# Substitutions in an antibody Fv modelled against phosphocarrier protein HPr

Target, HPr from Eubacteriales incertae sedis: MAEMHTKIKNKTGLHARPASAFTEFCKGYPNEITLLNGEKEINPKSIISILAGGISKGTELKVVVEGEDAGKVCREIAGFLDGLEG

Starting antibody Fv: VH: EVQLVESGGGLVQPGGSLRLSCVASGLTLSGYPVSWVRQAPGKGLEWVSAISRKGKNTYYSDSVKGRFTISRDSSMNTLYLQMDSLRVEDTAVYFCARPGDLPPSFVHVYPSHLGYWGQGTLVTVSS VL: QSVVTQPPSVSAAPGQKVTISCSGGSFGDELKAVSWYQQLPGTAPKLLIYDNNKRPSGIPDRFSGSKSGTSATLDITGLQTGDEADYYCGTTDDSDTKLVFGGGTKLTVL

A model of the two together, with the target as the first chain:
């Protein structure tokens, strides 16, 4: 298992196009992936879960990855989030 | 007042079965991966098994794979270890353990910063 | 393949410094974190160091850890008779799914 903390920097957060792009990115991994926004659990492989997650500019998230190569996968997800634009 | 309490240990013959329980009080197991670690008399620590935070994934040492089954209940404050086809080499004190509540860090793989441990329960496998 | 090696014993006098080593072929990977545990006689293990060099709350700074190359170390300064215990290092296997402990090091305070 691996985890990291990250902060959403882009203006729109995980809404609209960023949310769709991130969902497709996470679906490329066989790992179980969870985002934690405080006590809220968000499945990043579900667009409905992301949009309901309340993730906006300045939101602090914990990224949790289970399974094989969890450290590498966690780093790649965090990099994607850090590179969000709009 | 924070406790992990193992139970279910005892004397059993080779080929027998036991079920261990670990009950948490003063801390939650919910949302954490949880492990069983054993220690044979006079020997070192050996990791036995872990279960993911939601219970979807289970992991076993090669020495117990196919014989032991880790599970957690819906209350999420209890961990189980079903031990079947027991062997003399399974004789040990069995601990349950959970990650500590540690500060946020840069990307880390959780090898195990097992910050909470129970007192252990003794399993003796002998004819 | 995930073999982690410790010396079986070390000793030093009260007030002195001791270093306990831990060797692992995968320790050169910066994602491979090392933890250290103290086990006092007749008790459960206690986490001393996590993520190579970090102390949980309540662990005094006379306990310190480091990792370089294929080696990790636990340093204990100002040795006390109460530090006499078994010490274990731990890390994950190559798949990040299993734990591997070293064989343990018995510290004797003479």
């Amino acid at each position: 298992m691996a985890e990291m903390h990250t902060k959403i920097k882009n203006k729109t957060g995980l809404h609209a196009r960023p949310a769709s792009a991130f969902t497709e990115f996470c679906k490329g991994y066989p790992n179980e992936i969870t985002l934690l926004n405080g006590e809220k659990e968000i499945n990043p492989k579900s667009i409905i879960s992301i949009l309901a997650g309340g993730i906006s500019k300045g939101t602090e998230l914990k990224v949790v990855v289970e399974g094989e190569d969890a450290g590498k996968v966690c780093r790649e997800i965090a990099g994607f989030l850090d590179g969000l634009e709009g | 007042e924070v406790q992990l309490v193992e139970s279910g240990g005892g004397l059993v013959q080779p080929g027998g079965s036991l079920r261990l329980s670990c009950v948490a009080s003063g801390l939650t197991l919910s949302g954490y991966p949880v492990s069983w670690v054993r220690q044979a008399p006079g020997k070192g620590l050996e990791w036995v098994s872990a279960i993911s935070r939601k219970g979807k994934n289970t992991y076993y040492s090669d020495s117990v794979k196919g014989r032991f089954t880790i599970s957690r209940d819906s209350s999420m404050n209890t961990l189980y270890l079903q031990m079947d086809s027991l062997r003399v080499e399974d004789t040990a004190v069995y601990f349950c353990a959970r990650p500590g509540d540690l500060p946020p860090s840069f990307v880390h793989v959780y090898p195990s910063h097992l910050g909470y441990w129970g007192q252990g329960t003794l399993v003796t496998v002998s004819s | 393949q995930s073999v982690v090696t410790q010396p079986p014993s070390v000793s030093a006098a009260p007030g002195q410094k001791v270093t306990i080593s831990c060797s692992g072929g995968s320790f050169g990977d910066e994602l491979k974190a090392v933890s250290w545990y103290q086990q006092l006689p007749g008790t459960a293990p206690k986490l001393l160091i996590y993520d190579n060099n970090k102390r949980p709350s309540g662990i005094p700074d006379r306990f310190s850890g480091s990792k370089s190359g294929t080696s990790a170390t636990l340093d204990i300064t100002g040795l006390q008779t109460g530090d006499e215990a078994d010490y274990y290092c731990g890390t994950t296997d190559d798949s990040d799914t299993k734990l591997v402990f070293g064989g343990g090091t018995k510290l004797t305070v003479l």

The site on HPr comprised the N-terminal Met1 and the strand following it, neighbouring strands bearing Glu32, Thr34, Glu41 and Glu66, and an acidic loop leading into the Ala70–Arg75 helix. In the starting complex, heavy-chain CDR-H3 lay along the N-terminal strand, CDR-H2 formed salt bridges with target Glu41, and the light chain met the loop and helix.

All structures were predicted, and every statement about binding rests on computed interface scores rather than measurement. Each mutant was made from the best design so far, termed the baseline, and compared with it. Residues are numbered sequentially along each chain, not by an antibody convention.

## 1. Heavy-chain position 31

Heavy-chain p.Gly31Arg ranked about level with the baseline and was not retained. The CDR-H1 glycine had made no consistent contact, whereas arginine formed a salt bridge with target Glu39. Such a peripheral ion pair may gain little, because both partners are already well solvated by water.

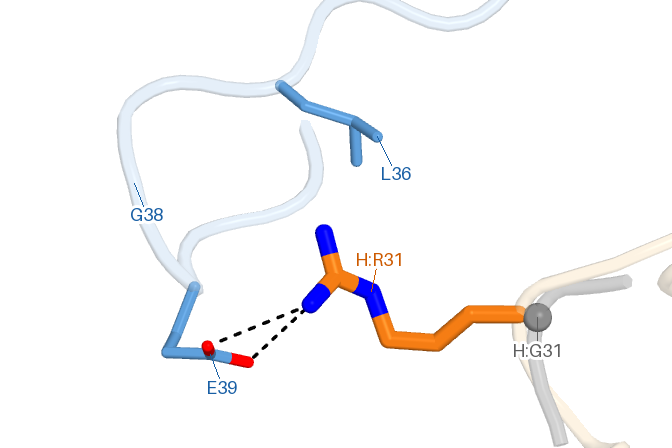
Heavy-chain p.Gly31Arg beside target Leu36, Gly38 and Glu39, with the old residue in gray, the new in orange and the target in blue. In every panel, a dashed line is a polar contact in that particular model; the discussion ignores those that don't recur across predictions.

## 2. Heavy-chain positions 33 and 59, light-chain position 96

Heavy-chain p.Pro33Gly/p.Tyr59Leu with light-chain p.Asp96Tyr ranked far lower, leaving the baseline in place. Heavy-chain Pro33 had rested against target Met1, heavy-chain Tyr59 had grazed target Gly67, and light-chain Asp96 had made a main-chain hydrogen bond with Met1. The mutant could not be placed reliably on HPr. Disturbing both chains around the target's N-terminus may have been responsible, but no change could be singled out.

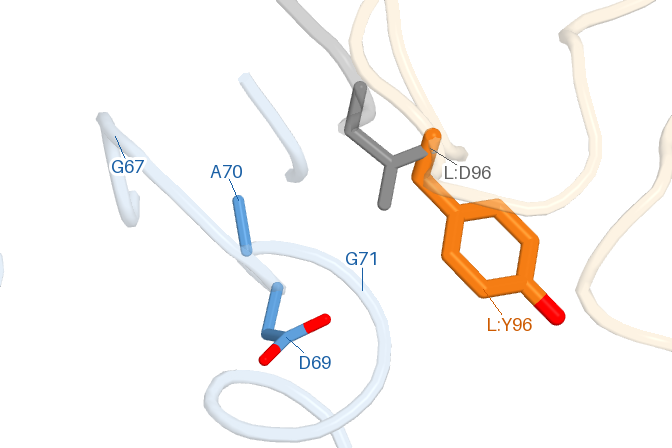
Light-chain p.Asp96Tyr with target Gly67, Asp69, Ala70 and Gly71.

## 3. Heavy-chain position 52

For heavy-chain p.Ser52Tyr the predicted effect was neutral, and serine stayed. This CDR-H2 residue had only brushed target Glu66, while the larger ring reached target Met1. Heavy-chain Arg53 also came against target Leu36, and heavy-chain Asn57 hydrogen-bonded to Glu66. There was evidently room for an aromatic side chain, although the added contacts brought no net advantage.

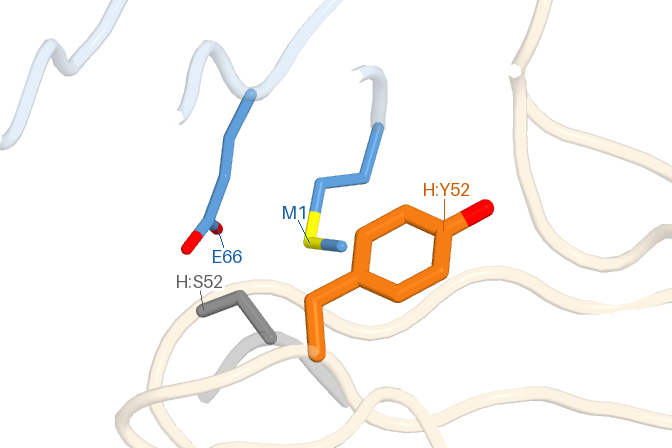
Heavy-chain p.Ser52Tyr with target Met1 and Glu66.

## 4. Heavy-chain positions 52 and 108

Heavy-chain p.Ser52Thr/p.His108Tyr was essentially equivalent by the score and was set aside. Threonine, which adds a methyl group to serine, both packed against and hydrogen-bonded to target Glu66. In CDR-H3, however, the main-chain bond from His108 to target Glu3 gave way to glancing contacts between the tyrosine and target Met1, Ala2 and Glu3. A gain and a loss may have cancelled.

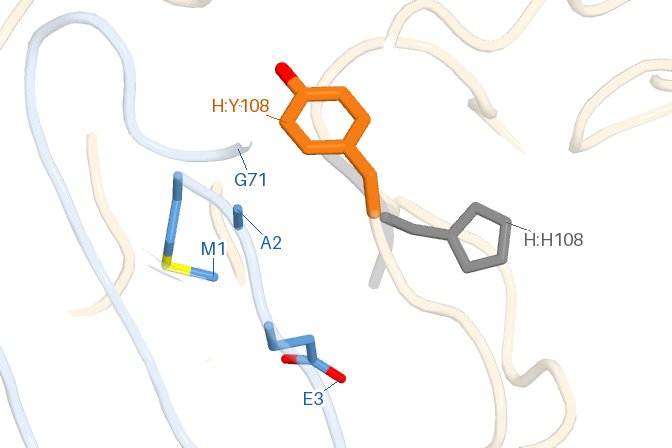
Heavy-chain p.His108Tyr with target Met1, Ala2, Glu3 and Gly71.

## 5. Heavy-chain positions 54, 59 and 106

Heavy-chain p.Lys54Arg/p.Tyr59Arg/p.Phe106Ile was predicted to bind much more weakly and was discarded. Lys54 had formed a salt bridge with target Glu41, while Tyr59 lay lightly against target Gly67 and Phe106 against target Met4 and Arg75. No dependable binding mode emerged. The two aromatic residues might have supported the antibody's own loops, but their removal could not be separated from the change at position 54.

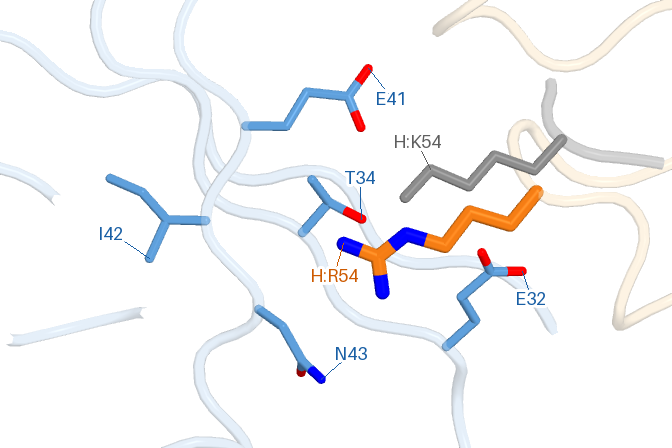
Heavy-chain p.Lys54Arg with target Glu32, Thr34, Glu41 and Asn43.

## 6. Heavy-chain position 110

Heavy-chain p.Tyr110His ranked higher and became the baseline. The CDR-H3 tyrosine had packed against target Met1 and Glu3, with a main-chain bond to the former and a hydrogen bond to the latter. Histidine remained against Glu3 and made its main-chain bond there instead. Heavy-chain Ser105 gained a main-chain bond with target His5, and heavy-chain Arg53 settled against target Thr34 and Glu66. The benefit plausibly came from this new alignment of CDR-H3 along the target strand, more than from the imidazole itself.

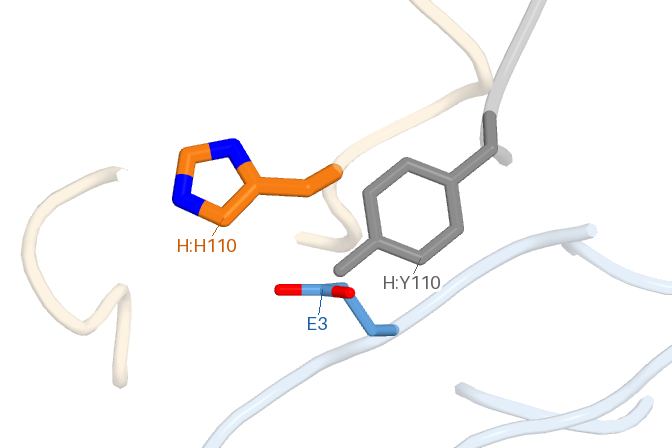
Heavy-chain p.Tyr110His at target Glu3, with the old binder superposed on the new pose.

## 7. Heavy-chain positions 33 and 54

With heavy-chain p.Pro33Arg/p.Lys54Arg the predicted effect was positive, and both changes were carried forward. Arg33 preserved the proline's contact with target Met1 and added packing and a salt bridge with target Glu66. Arg54, like the lysine, lay against target Glu32 and paired with Glu41, but it also hydrogen-bonded to Glu32, Thr34 and the Ile33 backbone. Nearby, heavy-chain Asn57 bonded to Glu32, Ser52 met Glu66, and Arg53 moved from Glu66 to target Val64.

A guanidinium group can donate hydrogen bonds in several directions, which probably suited this acidic sheet. Neither change could be credited alone, although their success suggested that Arg54 had not by itself caused the decline of mutant 5.

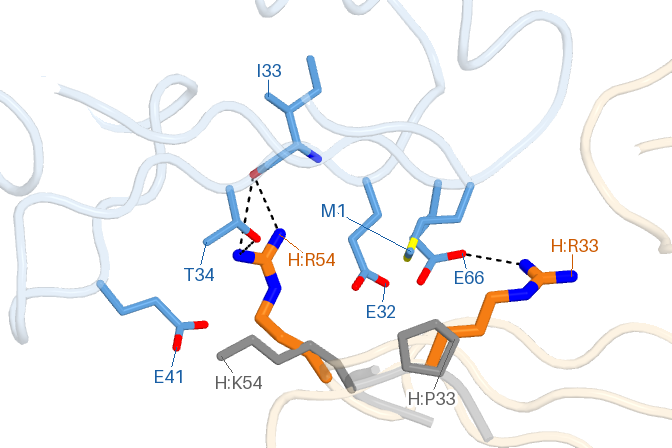
Heavy-chain p.Pro33Arg/p.Lys54Arg with target Met1, Glu32, Ile33, Thr34, Glu41 and Glu66.

## 8. Heavy-chain position 57

Heavy-chain p.Asn57Leu proved markedly inferior by the score, so asparagine was kept. Its amide had hydrogen-bonded to target Glu32, whereas leucine could only rest against Glu32 and Glu66. The antibody shifted, and heavy-chain Ser52, Arg53 and Pro104 lost their packing with target Glu66, Val64 and His5, respectively. New contacts from heavy-chain Lys56, Tyr59 and Val109 did not compensate. A nonpolar group between carboxylates probably displaced water without replacing its hydrogen bonds.

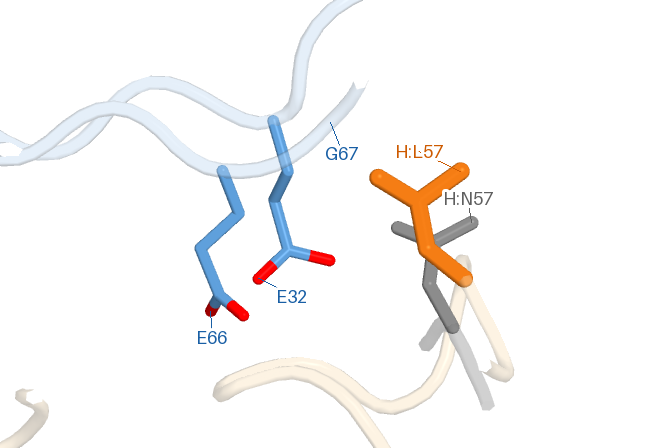
Heavy-chain p.Asn57Leu with target Glu32, Glu66 and Gly67.

## 9. Heavy-chain position 30

The predicted effect of heavy-chain p.Ser30His was strongly negative, and the baseline stood. Neither side chain at this CDR-H1 position contacted HPr consistently. Nevertheless, heavy-chain Arg33 and Ser52 no longer packed against target Glu66, nor Arg53 against target Thr34. An indirect effect on the loops was possible, but local contacts did not explain the result.

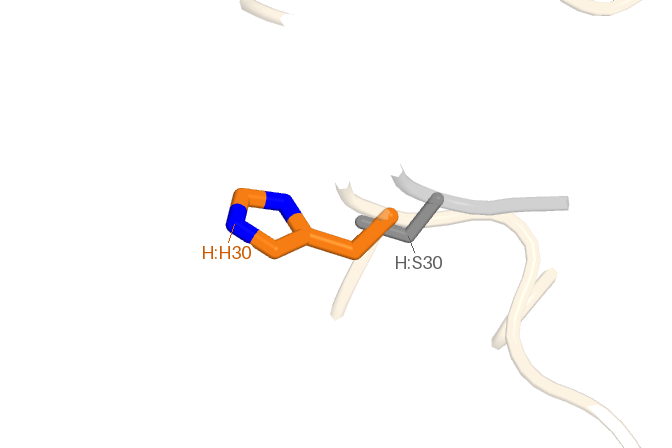
Heavy-chain p.Ser30His, with no target residue near enough to be drawn.

## 10. Heavy-chain positions 54 and 57, light-chain position 96

Heavy-chain p.Arg54Ala/p.Asn57Arg with light-chain p.Asp96Ile ranked far below the baseline and was rejected. Alanine removed the side chain that had engaged target Ile33, Thr34 and Glu41, and the bond from Asn57 to target Glu32 was also given up. Light-chain Asp96 had lain against target Asp69 and Ala70 and hydrogen-bonded to the backbone of Met1, Ala70 and Gly71. The mutant's position on HPr was uncertain, consistent with the loss of polar anchors from both chains, although their shares remained unresolved.

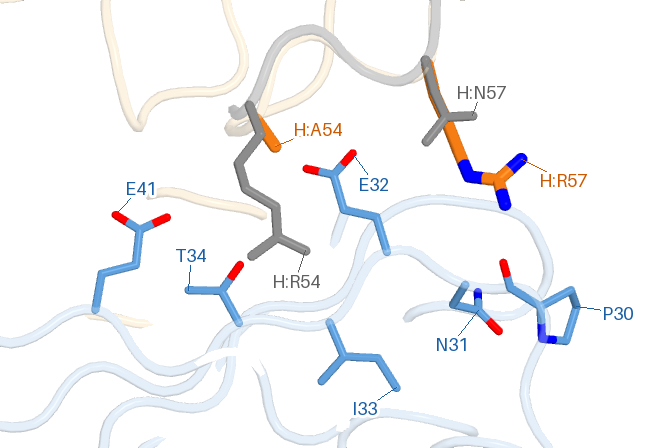
Heavy-chain p.Arg54Ala/p.Asn57Arg, superposed on the earlier design's pose, with target Glu32, Ile33, Thr34 and Glu41.

## 11. Light-chain positions 94 and 96

Light-chain p.Asp94Ser/p.Asp96Gly was predicted to bind far more weakly and was not adopted. Within CDR-L3, Asp94 had only skimmed target Asp69, whereas Asp96 had bonded to the target backbone at Ala70 and Gly71. Again, no trustworthy complex was obtained. Aspartate is well suited to the exposed amide groups at the start of a helix, so losing Asp96 was the likelier cause, although it was never changed alone.

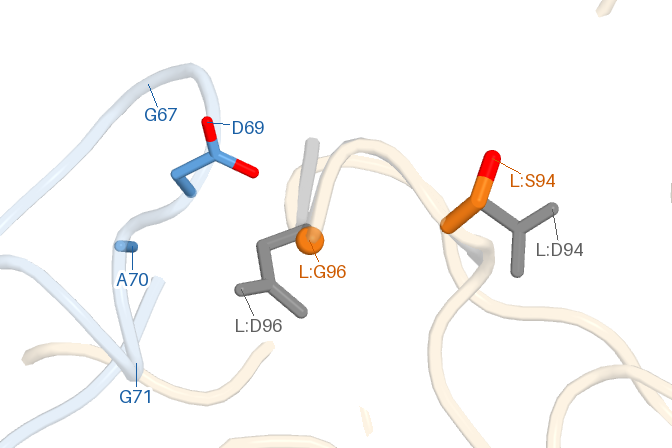
Light-chain p.Asp94Ser/p.Asp96Gly, superposed on the earlier design's pose, with target Gly67, Asp69, Ala70 and Gly71.

## 12. Heavy-chain positions 30, 52 and 112

Heavy-chain p.Ser30His/p.Ser52Thr/p.Ser112Ala was superior by the score and replaced the baseline. His30 again stayed clear of HPr, and Thr52 preserved the serine's hydrogen bond to target Glu32 and packing against Glu66. In CDR-H3, Ala112 kept the main-chain bond with target Met1 but exchanged a side-chain hydrogen bond for packing against that residue. Closer nonpolar contact may have helped, though no change was isolated. The penalty seen for His30 alone apparently depended on context.

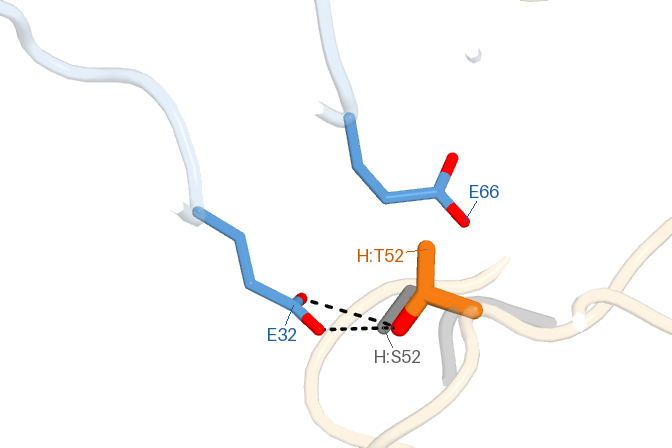
Heavy-chain p.Ser52Thr with target Glu32 and Glu66.

## 13. Heavy-chain position 110

The reversion heavy-chain p.His110Tyr was predicted to bind more tightly and became the baseline. Histidine had by then retained only its main-chain bond with target Glu3. Tyrosine kept that bond and added packing against Glu3, while light-chain Glu30 came against target Arg75. Unlike the original tyrosine, it therefore adopted the alignment seen in mutant 6. Taken together, the two results suggested that pairing with Glu3 while packing against it mattered more than the identity of the ring.

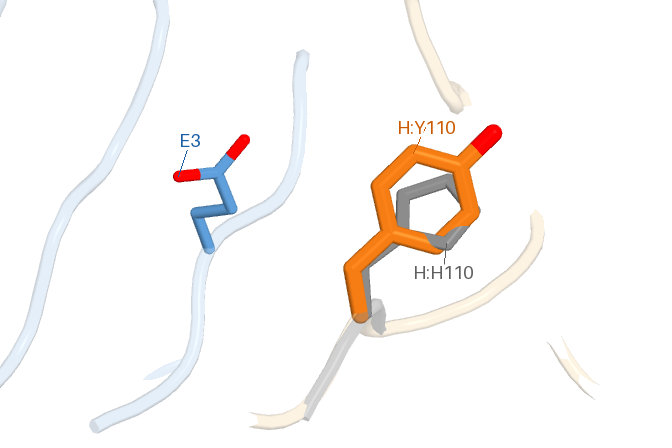
Heavy-chain p.His110Tyr at target Glu3.

## 14. Heavy-chain position 52

Heavy-chain p.Thr52Asp ranked much lower, and threonine was retained. Aspartate still lay against target Glu66, but placed a negative charge beside target Glu32, where the hydroxyl had formed a hydrogen bond. Heavy-chain Arg54 lost its backbone-mediated bonds with Glu32 and Ile33, and new packing by heavy-chain Phe106 and Val109 on target Lys7 and Ala2 did not offset this. Since uncharged serine, threonine and tyrosine had all been accommodated, repulsion was the probable explanation.

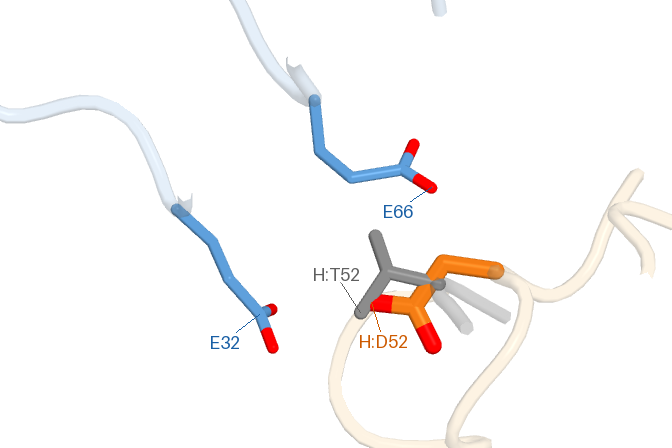
Heavy-chain p.Thr52Asp with target Glu32 and Glu66.

## 15. Heavy-chain positions 59 and 107, light-chain position 94

Heavy-chain p.Tyr59Leu/p.Val107Met with light-chain p.Asp94Glu had a large negative predicted effect and was not kept. Where valine had scarcely reached target Met4, heavy-chain Met107 packed against it and made a main-chain bond with target His5. Heavy-chain Leu59 and light-chain Glu94, however, lost their predecessors' slight contacts with target Gly67 and Asp69. Heavy-chain Arg53 gained a bond to target Glu66, but heavy-chain Asn57 released target Glu32 and light-chain Glu30 lost its packing on target Arg75. These distributed losses may have outweighed the local gains.

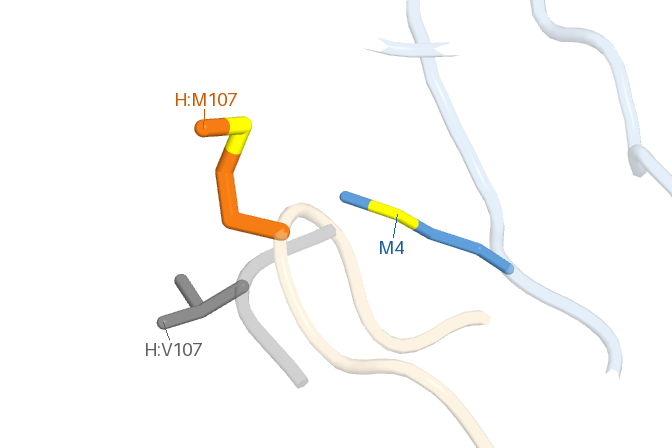
Heavy-chain p.Val107Met at target Met4.

## The resulting design

Mutant 13 was the best design overall, ranking far above the starting Fv with a confidently predicted interface. It carried heavy-chain p.Ser30His/p.Pro33Arg/p.Ser52Thr/p.Lys54Arg/p.Ser112Ala and an unaltered light chain.

Final Fv: VH: EVQLVESGGGLVQPGGSLRLSCVASGLTLHGYRVSWVRQAPGKGLEWVSAITRRGKNTYYSDSVKGRFTISRDSSMNTLYLQMDSLRVEDTAVYFCARPGDLPPSFVHVYPAHLGYWGQGTLVTVSS VL: QSVVTQPPSVSAAPGQKVTISCSGGSFGDELKAVSWYQQLPGTAPKLLIYDNNKRPSGIPDRFSGSKSGTSATLDITGLQTGDEADYYCGTTDDSDTKLVFGGGTKLTVL

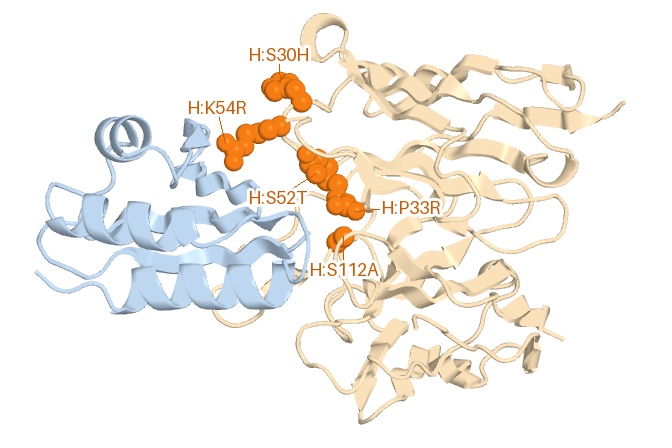
The final complex, with HPr in pale blue, the Fv in pale orange and side chains differing from the start as orange spheres.

## What the predictions favored against HPr

At the acidic sheet, the predictions favored positive charge and hydrogen-bond donors. In the final model, heavy-chain Arg33, Arg53 and Arg54 paired with target Glu66, Glu41 and Glu32, respectively, while neutral, polar Thr52 and Asn57 also bonded to Glu32.

Along the N-terminal strand, they favored main-chain pairing of heavy-chain Ser105, Tyr110 and Ala112 with target His5, Glu3 and Met1. An aromatic ring at position 110 packed against Glu3, and nonpolar heavy-chain Pro104, Phe106 and Val109 covered the region around target Met4 and His5. At the helix, light-chain Asp96 bonded to the backbone of target Ala70 and Gly71, Leu31 supplied nonpolar packing, and Glu30 paired with target Arg75.

The clearest features to avoid were negative charge at heavy-chain position 52 and a nonpolar side chain at position 57. Every mutant that replaced light-chain Asp96 or heavy-chain Tyr59 also ranked far lower, though always alongside other changes, so the predictions tentatively favored preserving both.